User: The target is a YolD-like family protein from Dialister, and the binder is a three-helix miniprotein.
Target sequence (possibly one domain of the protein): MNNNRARQFLPFNGLKGYDELLYEAGREKEARREITEDHAWKLSGELQLVERKMPVTVTYYDIDTYRTVTGKVEQIDKIFRVLQVAGRRIYFEDIWEVKVISCGEG
Starting binder sequence: MEKREKRRKKARNIFIRLREEARKAINRSKKASARDLLPLYILVDVAEELLKKYPEEDLPPSIRKEIEEIIKELKKQIKKLRKALKKLKQQ

Computed backbone of the complex, before any changes:
């Protein structure tokens, strides 16, 4: 069975049952972390260093929880403020932390 | 001179996109959230890099002046937002 198409997104529709909504509400969820001025400045500096093909680790808010992904930067658009890593499009506004992995670490 | 013309077109496209995104980020920042500082910081860096990367041969003086004005407006909004956030912390 090829499940990857069925899991690329779940379209919102009015047929979703009440029990499914309760199940999703029961999953472990996190509120968005508060960003300080200093955090925003530090994050902007880290994002300025990011370029395509660099290995990075990114922690970002994904729907209802924070996730961390690692991989080479596939695309980055600093004007529209979006980053693609590990097959995921991550908007800068959802990023908590990005770290460029140095070649000497490993 | 096809390489120079290609650079000029790329620089102008970056400028057009920057101008629109800066306008959006400035308008959004009027709601006084620290999260709104991030796009302002990023776009200042983008604009400053644009001026450094493309000399006057690739960006006409009128466009360079517009980019300098965009930088001024972004920095002005950063100062306003930081001042507003400081007041909220003191309350």
């Amino acid at each position: 069975m090829n499940n990857n198409r069925a899991r690329q997104f779940l379209p919102f529709n009015g047929l979703k049952g009440y029990d499914e909504l309760l199940y999703e509400a029961g999953r472990e969820k996190e509120a968005r972390r508060e960003i300080t001025e200093d955090h925003a400045w530090k994050l902007s500096g880290e994002l300025q260093l990011v370029e395509r093909k660099m290995p990075v680790t990114v922690t970002y808010y994904d729907i209802d929880t924070y996730r961390t992904v690692t991989g080479k930067v596939e695309q980055i658009d600093k004007i529209f403020r979006v980053l693609q890593v590990a097959g995921r499009r991550i908007y800068f506004e959802d990023i908590w932390e990005v770290k460029v992995i140095s070649c000497g670490e490993g | 001179m096809e390489k120079r013309e290609k650079r000029r077109k790329k620089a102008r496209n970056i400028f057009i996109r920057l101008r629109e995104e800066a306008r959006k980020a400035i308008n959004r920042s009027k709601k006084a959230s620290a999260r709104d500082l991030l796009p302002l910081y990023i776009l200042v860096d983008v604009a400053e890099e644009l001026l450094k990367k493309y000399p006057e041969e690739d960006l006409p003086p009128s466009i360079r002046k517009e980019i300098e004005e965009i930088i001024k407006e972004l920095k002005k909004q950063i100062k306003k937002l930081r001042k507003a956030l400081k007041k909220l912390k003191q309350q």
Every structure and every binding outcome discussed here is computed by a model, and none has been measured. Trial 1 makes two swaps in the binder, R17Y + R35T. How does the pair compare with the starting design?

Expert: Predicted binding is much weaker, so the starting design remains the incumbent. In it, R17 on helix 1 forms a salt bridge with the target's D77 and packs against I79 and F80. R35, on helix 2, hydrogen-bonds to the backbone of the target's R33 and E93 and packs on I35, although it also sits near the like-charged R32. With both swaps in place, the model no longer settles on a reliable arrangement, so there are no new contacts to read. Both swaps remove a positive charge, which may matter, but the pair can't say which loss counts.

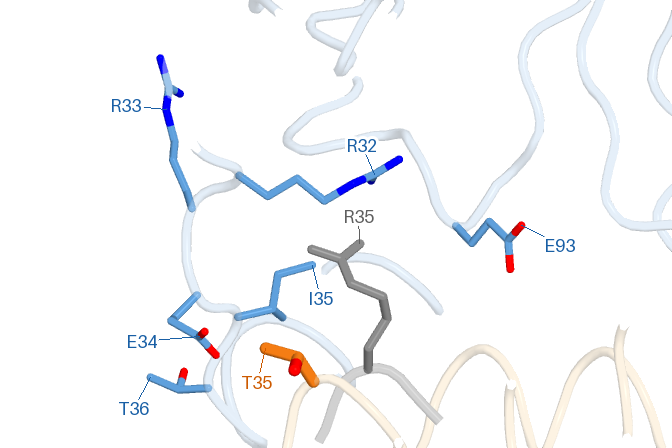
Trial 1 close-up of R35T, with the old side chain in gray, the new one in orange and the target's R32, R33, E34, I35, T36 and E93 in blue. Throughout, dashed lines are the polar contacts of just the one model drawn; some don't hold up in repeat predictions, and the text doesn't count them.

User: Trial 2 goes back to the incumbent and tries R35D + L85A. One swap reverses a charge and the other shortens a greasy side chain. What happens?

Expert: The modelled interaction gets much weaker, and the incumbent stays. R35 has the contacts just described, while L85 on helix 3 packs against the target's E37. Again the model gives no dependable placement for either new side chain. An acid at 35 would probably lose the arginine's hydrogen bonds to the target backbone, but L85A changes at the same time, so the blame can't be assigned.

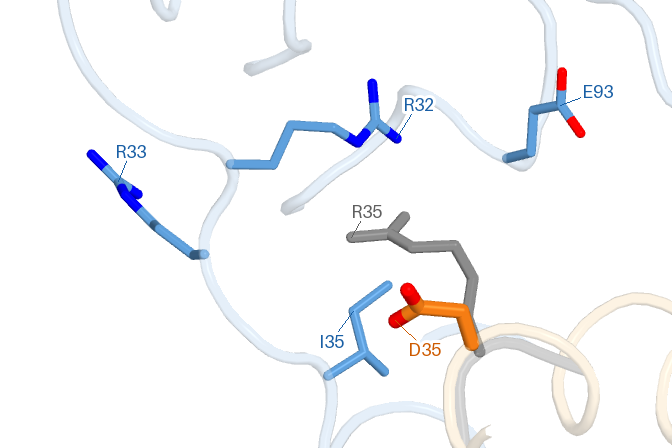
Trial 2 close-up of R35D beside the target's R32, R33, I35 and E93.

User: Trial 3 is a single swap, L38F. Does a larger, aromatic side chain help there?

Expert: No, it is predicted to impair binding severely, and the incumbent is unchanged. L38 lies on helix 2 and packs on the target's L43, S44 and F92. The model has no trustworthy pose for F38, so its contacts can't be compared. Since phenylalanine is also hydrophobic, greasiness alone evidently isn't enough; its bulk may be the problem.

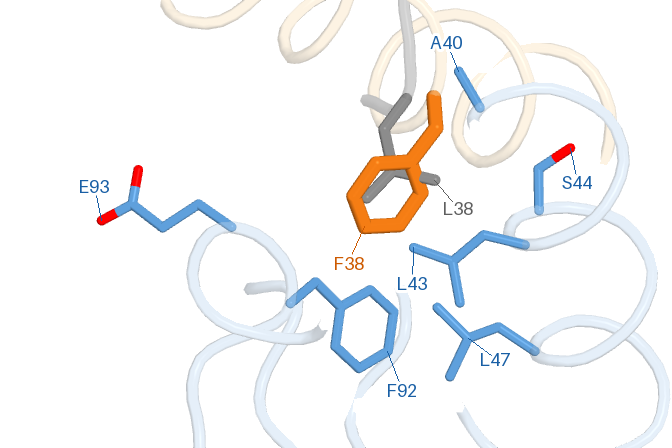
Trial 3 close-up of L38F with the target's A40, L43, S44, L47, F92 and E93.

User: Trial 4 trims two neighbours on helix 2, D45G + V46A. What does the model say?

Expert: The pair is predicted to strengthen binding, and it becomes the incumbent. D45 had packed on the target's Q48, and V46 on K78 and I79; the smaller replacements make only marginal contact with those residues. Elsewhere, the binder's Y41 gains a hydrogen bond from its own backbone to Q48, and L43 now packs on I79, while R17 loses its contact with I79. Perhaps the smaller side chains let their neighbours sit better, but the two swaps aren't separated.

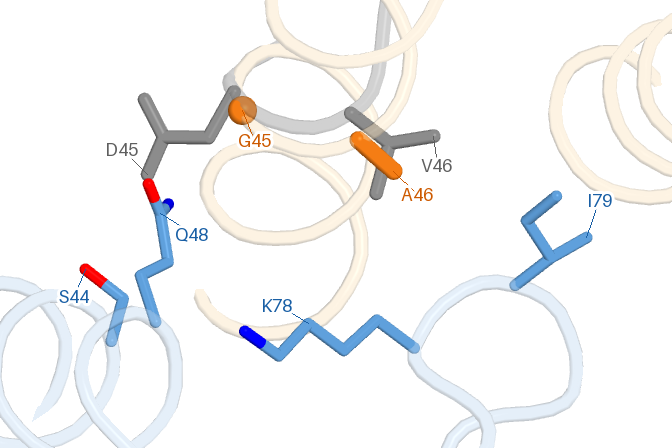
Trial 4 close-up of D45G and V46A with the target's S44, Q48, K78 and I79.

User: Trial 5 builds on that design with R17H + E49D. Is it better or worse?

Expert: Better: the modelled interaction gets stronger, and both swaps are carried forward. In the trial 4 design, R17 packs on F80 alone, and H17 keeps that contact. On helix 2, E49 had come close to the target's E51, a like-charged neighbour, whereas D49 has no steady contact with the target. Easing that repulsion with a shorter acid is a plausible reason, though the pair doesn't show how much either swap contributes.

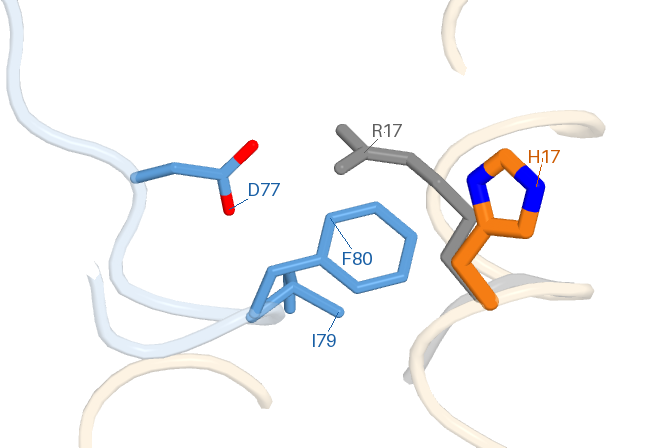
Trial 5 close-up of R17H near the target's D77, I79 and F80.

User: Trial 6 puts an aromatic ring on helix 3 with L85F. What is the outcome?

Expert: Predicted binding is far weaker, and the incumbent stays in place. Both L85 and F85 pack on the target's E37, so the listed contact doesn't explain the drop. The larger ring may fit poorly in its surroundings, but that is only a guess from size.

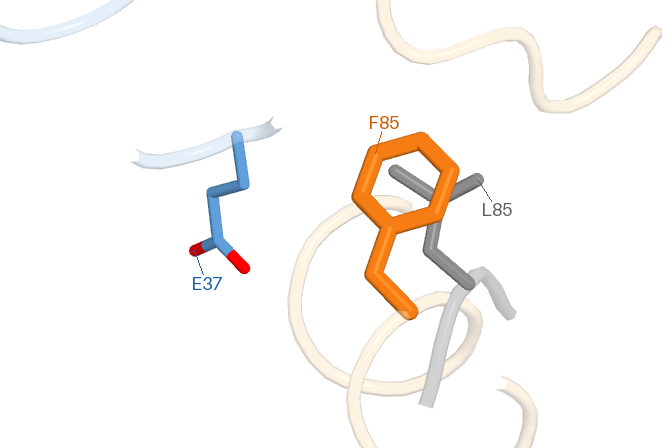
Trial 6 close-up of L85F and the target's E37.

User: Trial 7 exchanges a hydrophobic residue for an acid, I14D. How does that fare?

Expert: It is predicted to improve binding, and D14 joins the incumbent. Position 14 is on helix 1, where the isoleucine packed on the target's I79. The aspartate still touches I79, while the binder's L18 loses its own contact with that residue. Nothing in these contacts accounts for the gain, and an acid beside an isoleucine isn't an obvious match. Because this swap was made alone, though, the predicted benefit does belong to it.

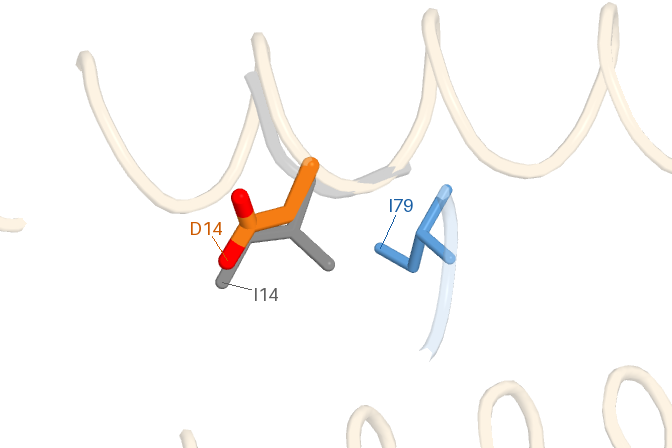
Trial 7 close-up of I14D beside the target's I79.

User: Trial 8 changes E21 and R35 together, E21G + R35N. What does the model predict?

Expert: A large loss: the modelled interaction is much weaker, and the incumbent holds. E21, on helix 1, packs on the target's I79 and F80 and forms a salt bridge with R81. R35 still has its backbone hydrogen bonds to R33 and E93. Neither replacement gets a reliable pose. Both swaps give up a charged side chain, a likely cost, but this pair can't divide it between them.

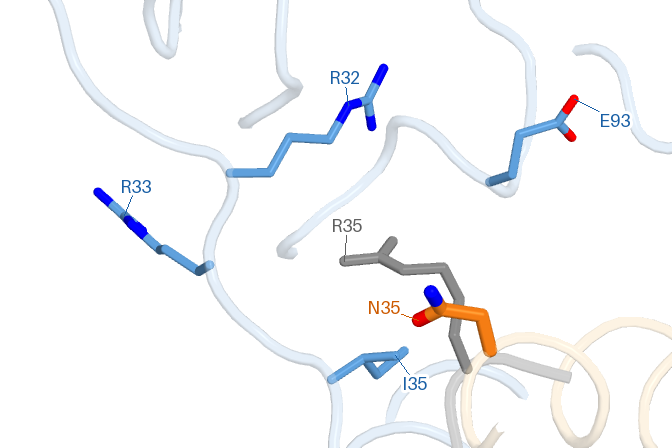
Trial 8 close-up of R35N with the target's R32, R33, I35 and E93.

User: Trial 9 is E21M + R82K. Methionine is long but uncharged, and lysine keeps the positive charge. Does the pair help?

Expert: It doesn't; predicted binding is weaker, and the incumbent remains. M21 still packs on I79 and F80 but can't form the salt bridge that E21 makes with R81. On helix 3, R82 has a salt bridge with the target's E37, and K82 makes only slight contact there. The loss of charge pairing is a reasonable explanation, shared between two sites that this trial leaves entangled.

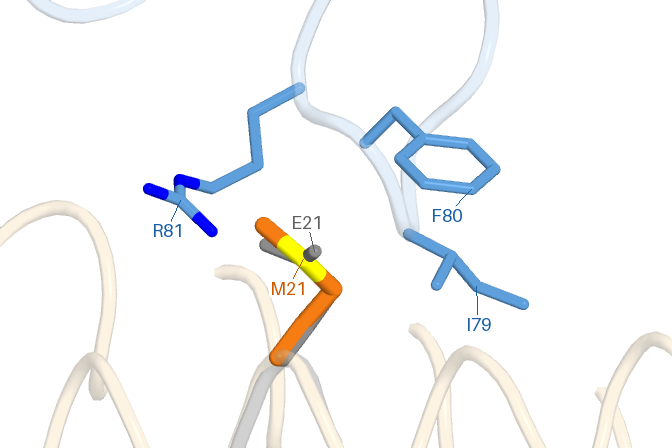
Trial 9 close-up of E21M with the target's I79, F80 and R81.

User: Trial 10 tests position 21 alone, with E21S. Can a small polar residue do the job?

Expert: Not according to the model, which predicts much weaker binding. The incumbent is kept. S21 hydrogen-bonds to R81 and to the backbone of I79, and it still packs on I79, but it loses the contact with F80 and the salt bridge. The new hydrogen bonds apparently don't make up for the missing negative charge.

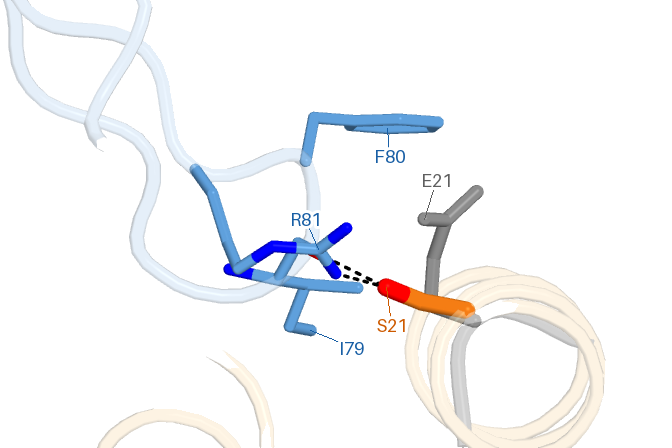
Trial 10 close-up of E21S with the target's I79, F80 and R81.

User: Trial 11 takes the same position the other way, to a hydrophobic residue: E21I.

Expert: This is also predicted to weaken binding by a wide margin, so E21 stays. I21 keeps the packing on I79 and F80, yet the salt bridge with R81 is gone. The binder's L43 loses its contact with R81 as well, while L50 gains one with I79. With the packing preserved, the lost charge is again the likeliest reason.

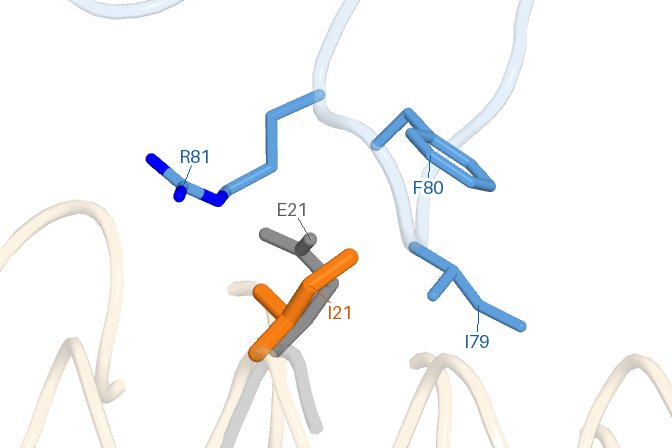
Trial 11 close-up of E21I with the target's I79, F80 and R81.

User: Trial 12 reshuffles aliphatic side chains on helix 2, I42L + L43V. Is that a neutral change?

Expert: No, the modelled interaction gets weaker, and the incumbent is retained. I42 packs on the target's S44, L47, K78, R81 and F92; L42 keeps all of these but K78. L43 packs on I79 and R81, and V43 keeps only R81. Nearby, L38 loses F92 and P39 loses R81. Side-chain shape seems to matter here even when hydrophobicity is kept, though the two swaps can't be told apart.

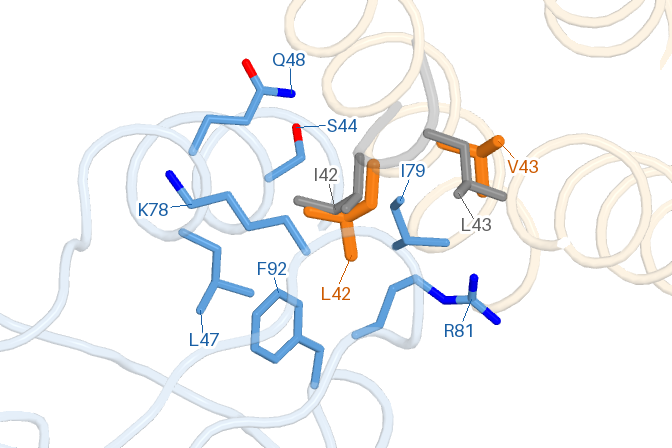
Trial 12 close-up of I42L and L43V with the target's S44, L47, Q48, K78, I79, R81 and F92.

User: Trial 13 brings in two threonines, L43T + A46T. Do the added hydroxyl groups earn their place?

Expert: They don't: the pair is predicted to impair binding, and the incumbent stands. T43 gains a hydrogen bond to R81 but gives up the leucine's packing on I79 and R81. T46 hydrogen-bonds to the backbone of K78 and packs on K78 and I79, which is more than A46 manages. Meanwhile, R35 loses its hydrogen bond to the backbone of E93, and I42 loses K78. The polar gains may not repay the lost greasy packing, but the pair doesn't say which threonine is at fault.

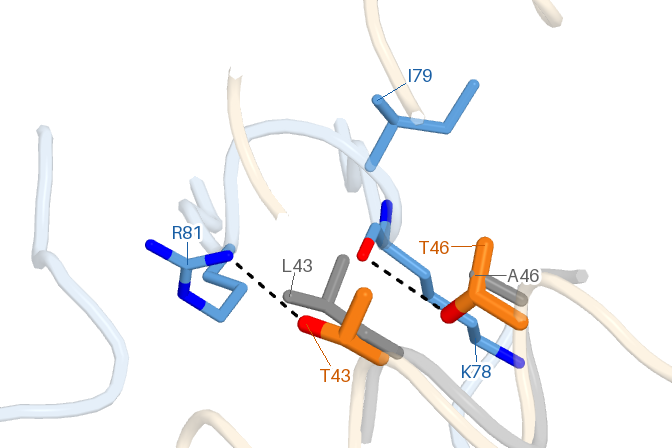
Trial 13 close-up of L43T and A46T with the target's K78, I79 and R81.

User: Trial 14 restores the original arginine at position 17, H17R. Does it matter?

Expert: Hardly at all: predicted binding is about the same, so the incumbent keeps H17. R17 recovers a salt bridge with D77 and packs on I79 as well as F80, while I42 loses its contact with K78. The additional charge pairing brings no clear predicted benefit. It also leaves the histidine's share of the trial 5 gain in doubt.

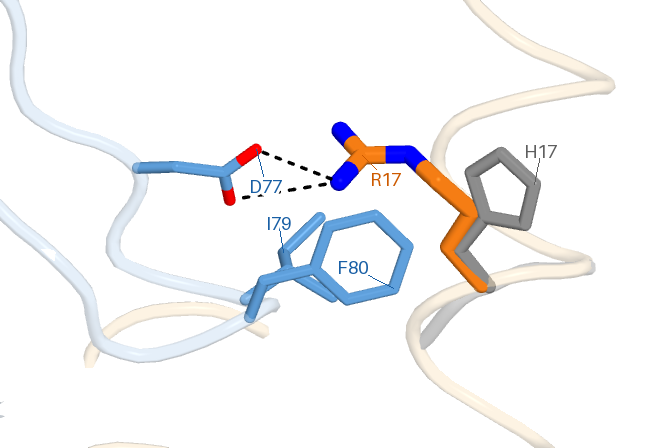
Trial 14 close-up of H17R with the target's D77, I79 and F80.

User: Trial 15 is L38I + L85H. What does this one do?

Expert: It is predicted to weaken binding, and the incumbent is unchanged. L38 packs on L43, S44 and F92, whereas I38 reaches only A40. H85 still packs on E37, as L85 does. The contacts lost at 38 are the more visible change, and the branched side chain may suit that spot less well, but L85H could contribute too.

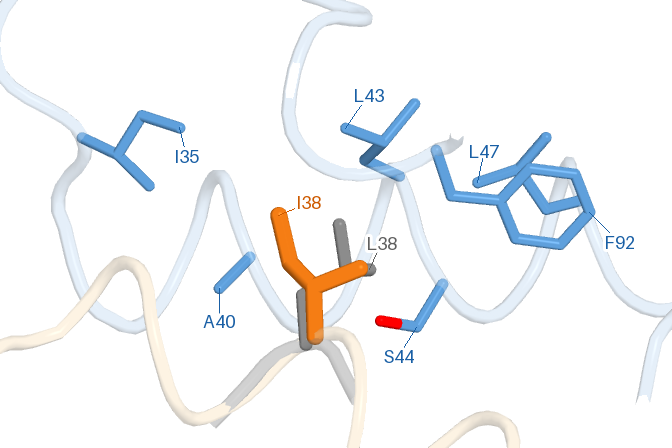
Trial 15 close-up of L38I with the target's I35, A40, L43, S44, L47 and F92.

User: Trial 16 combines H17Y + L37A. Does it shift the prediction?

Expert: Not noticeably; the modelled interaction is about as strong as before, and the incumbent stays. Y17 packs on F80 just as H17 does. On helix 2, L37 packs on E37, while A37 makes only faint contact with E37 and A40. The binder's L38 gains a contact with A40, and its Y41 a hydrogen bond to E37, which may offset the trimming.

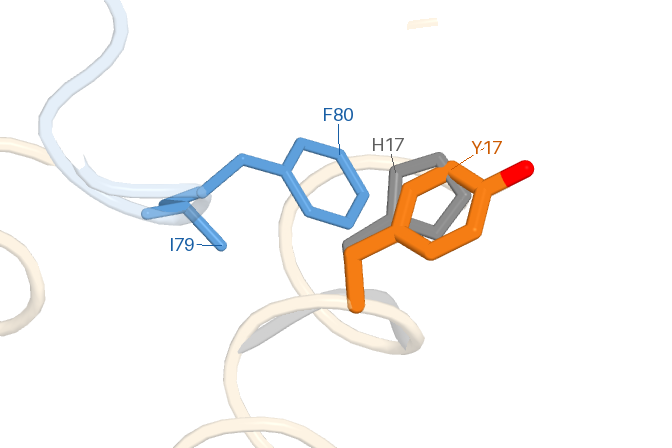
Trial 16 close-up of H17Y with the target's I79 and F80.

User: Trial 17 is R28W + Y41E. What is predicted?

Expert: Much weaker binding, and the incumbent survives. Position 28, on helix 1, has no steady target contact with either residue. Y41 packs on the target's A40, W41 and S44; E41 loses A40 but keeps the other two, along with the backbone hydrogen bond to Q48. Replacing an aromatic ring with a charge beside W41 is a plausible cause, but R28W could also do harm that these contacts don't show.

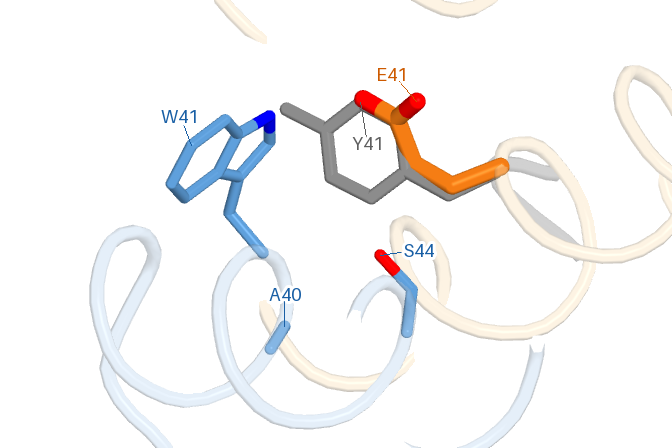
Trial 17 close-up of Y41E with the target's A40, W41 and S44.

User: Trial 18 keeps the negative charge at 21 but shortens its side chain, and changes a neighbour too: E21D + L43M.

Expert: The pair is predicted to weaken binding greatly, so the incumbent stays. D21 only grazes I79, F80 and R81, and M43 has little more than a touch on R81. L38 trades F92 for A40, and I42 loses K78. The shorter acid may not reach far enough, though L43M clouds that reading.

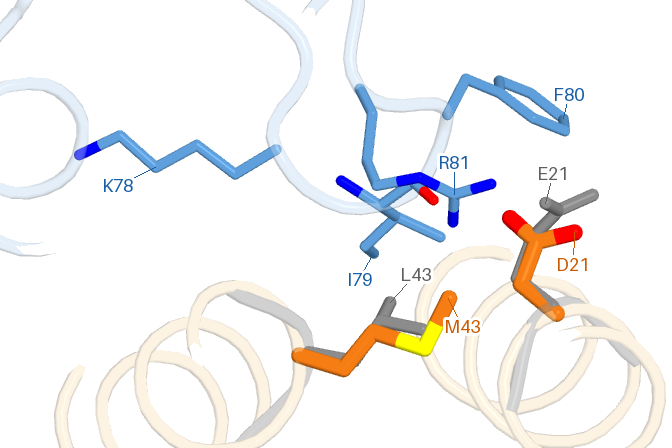
Trial 18 close-up of E21D and L43M with the target's K78, I79, F80 and R81.

User: Which design comes out on top, and how does it differ from the start?

Expert: The best is the incumbent set in trial 7, with predicted binding far stronger than the starting design's. It carries I14D + R17H + D45G + V46A + E49D.
Final binder sequence: MEKREKRRKKARNDFIHLREEARKAINRSKKASARDLLPLYILVGAAEDLLKKYPEEDLPPSIRKEIEEIIKELKKQIKKLRKALKKLKQQ

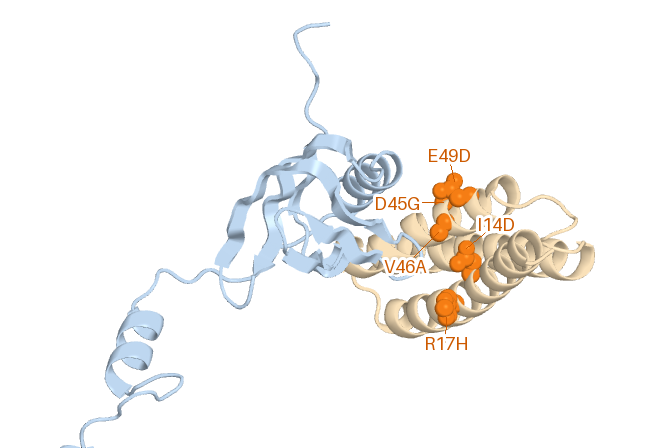
The whole final complex, with the target in pale blue, the binder in pale orange and the side chains that differ from the start as orange spheres.

User: So what does this target want from a binder?

Expert: The predictions favor a long acid at position 21, facing the target's R81 and packing on I79 and F80. Serine and isoleucine each fail there alone, and glycine, methionine and aspartate fail in pairs. They also favor keeping R35, which reaches the backbone of R33 and E93; all three replacements come with large losses, though always alongside another swap.

On helix 2, the middle of the interface wants well-fitted hydrophobic side chains. L38 is best left alone: phenylalanine is much worse by itself, and isoleucine is worse in a pair. I42 and L43 also look worth keeping, as does the aromatic Y41 beside A40, W41 and S44, but those positions were only changed in pairs. At 45 and 46, small residues do well together, and threonine at 46 came with a loss alongside L43T.

On helix 3, leucine at 85 is favored over phenylalanine, while the cases against alanine and histidine are less certain. R82 pairs with E37, and lysine there was tried only together with E21M.

Some positions are forgiving. In the later design, position 17 accepts histidine or arginine about equally, and tyrosine with L37A costs nothing noticeable. Aspartate at 14 helps for reasons the contacts don't reveal, and D49 may help by avoiding E51.

What to avoid, then, is losing the negative charge at 21, forcing bulk in at 38 or 85, and counting contacts as if each new one were a gain: several swaps add hydrogen bonds and still bind less well in the predictions.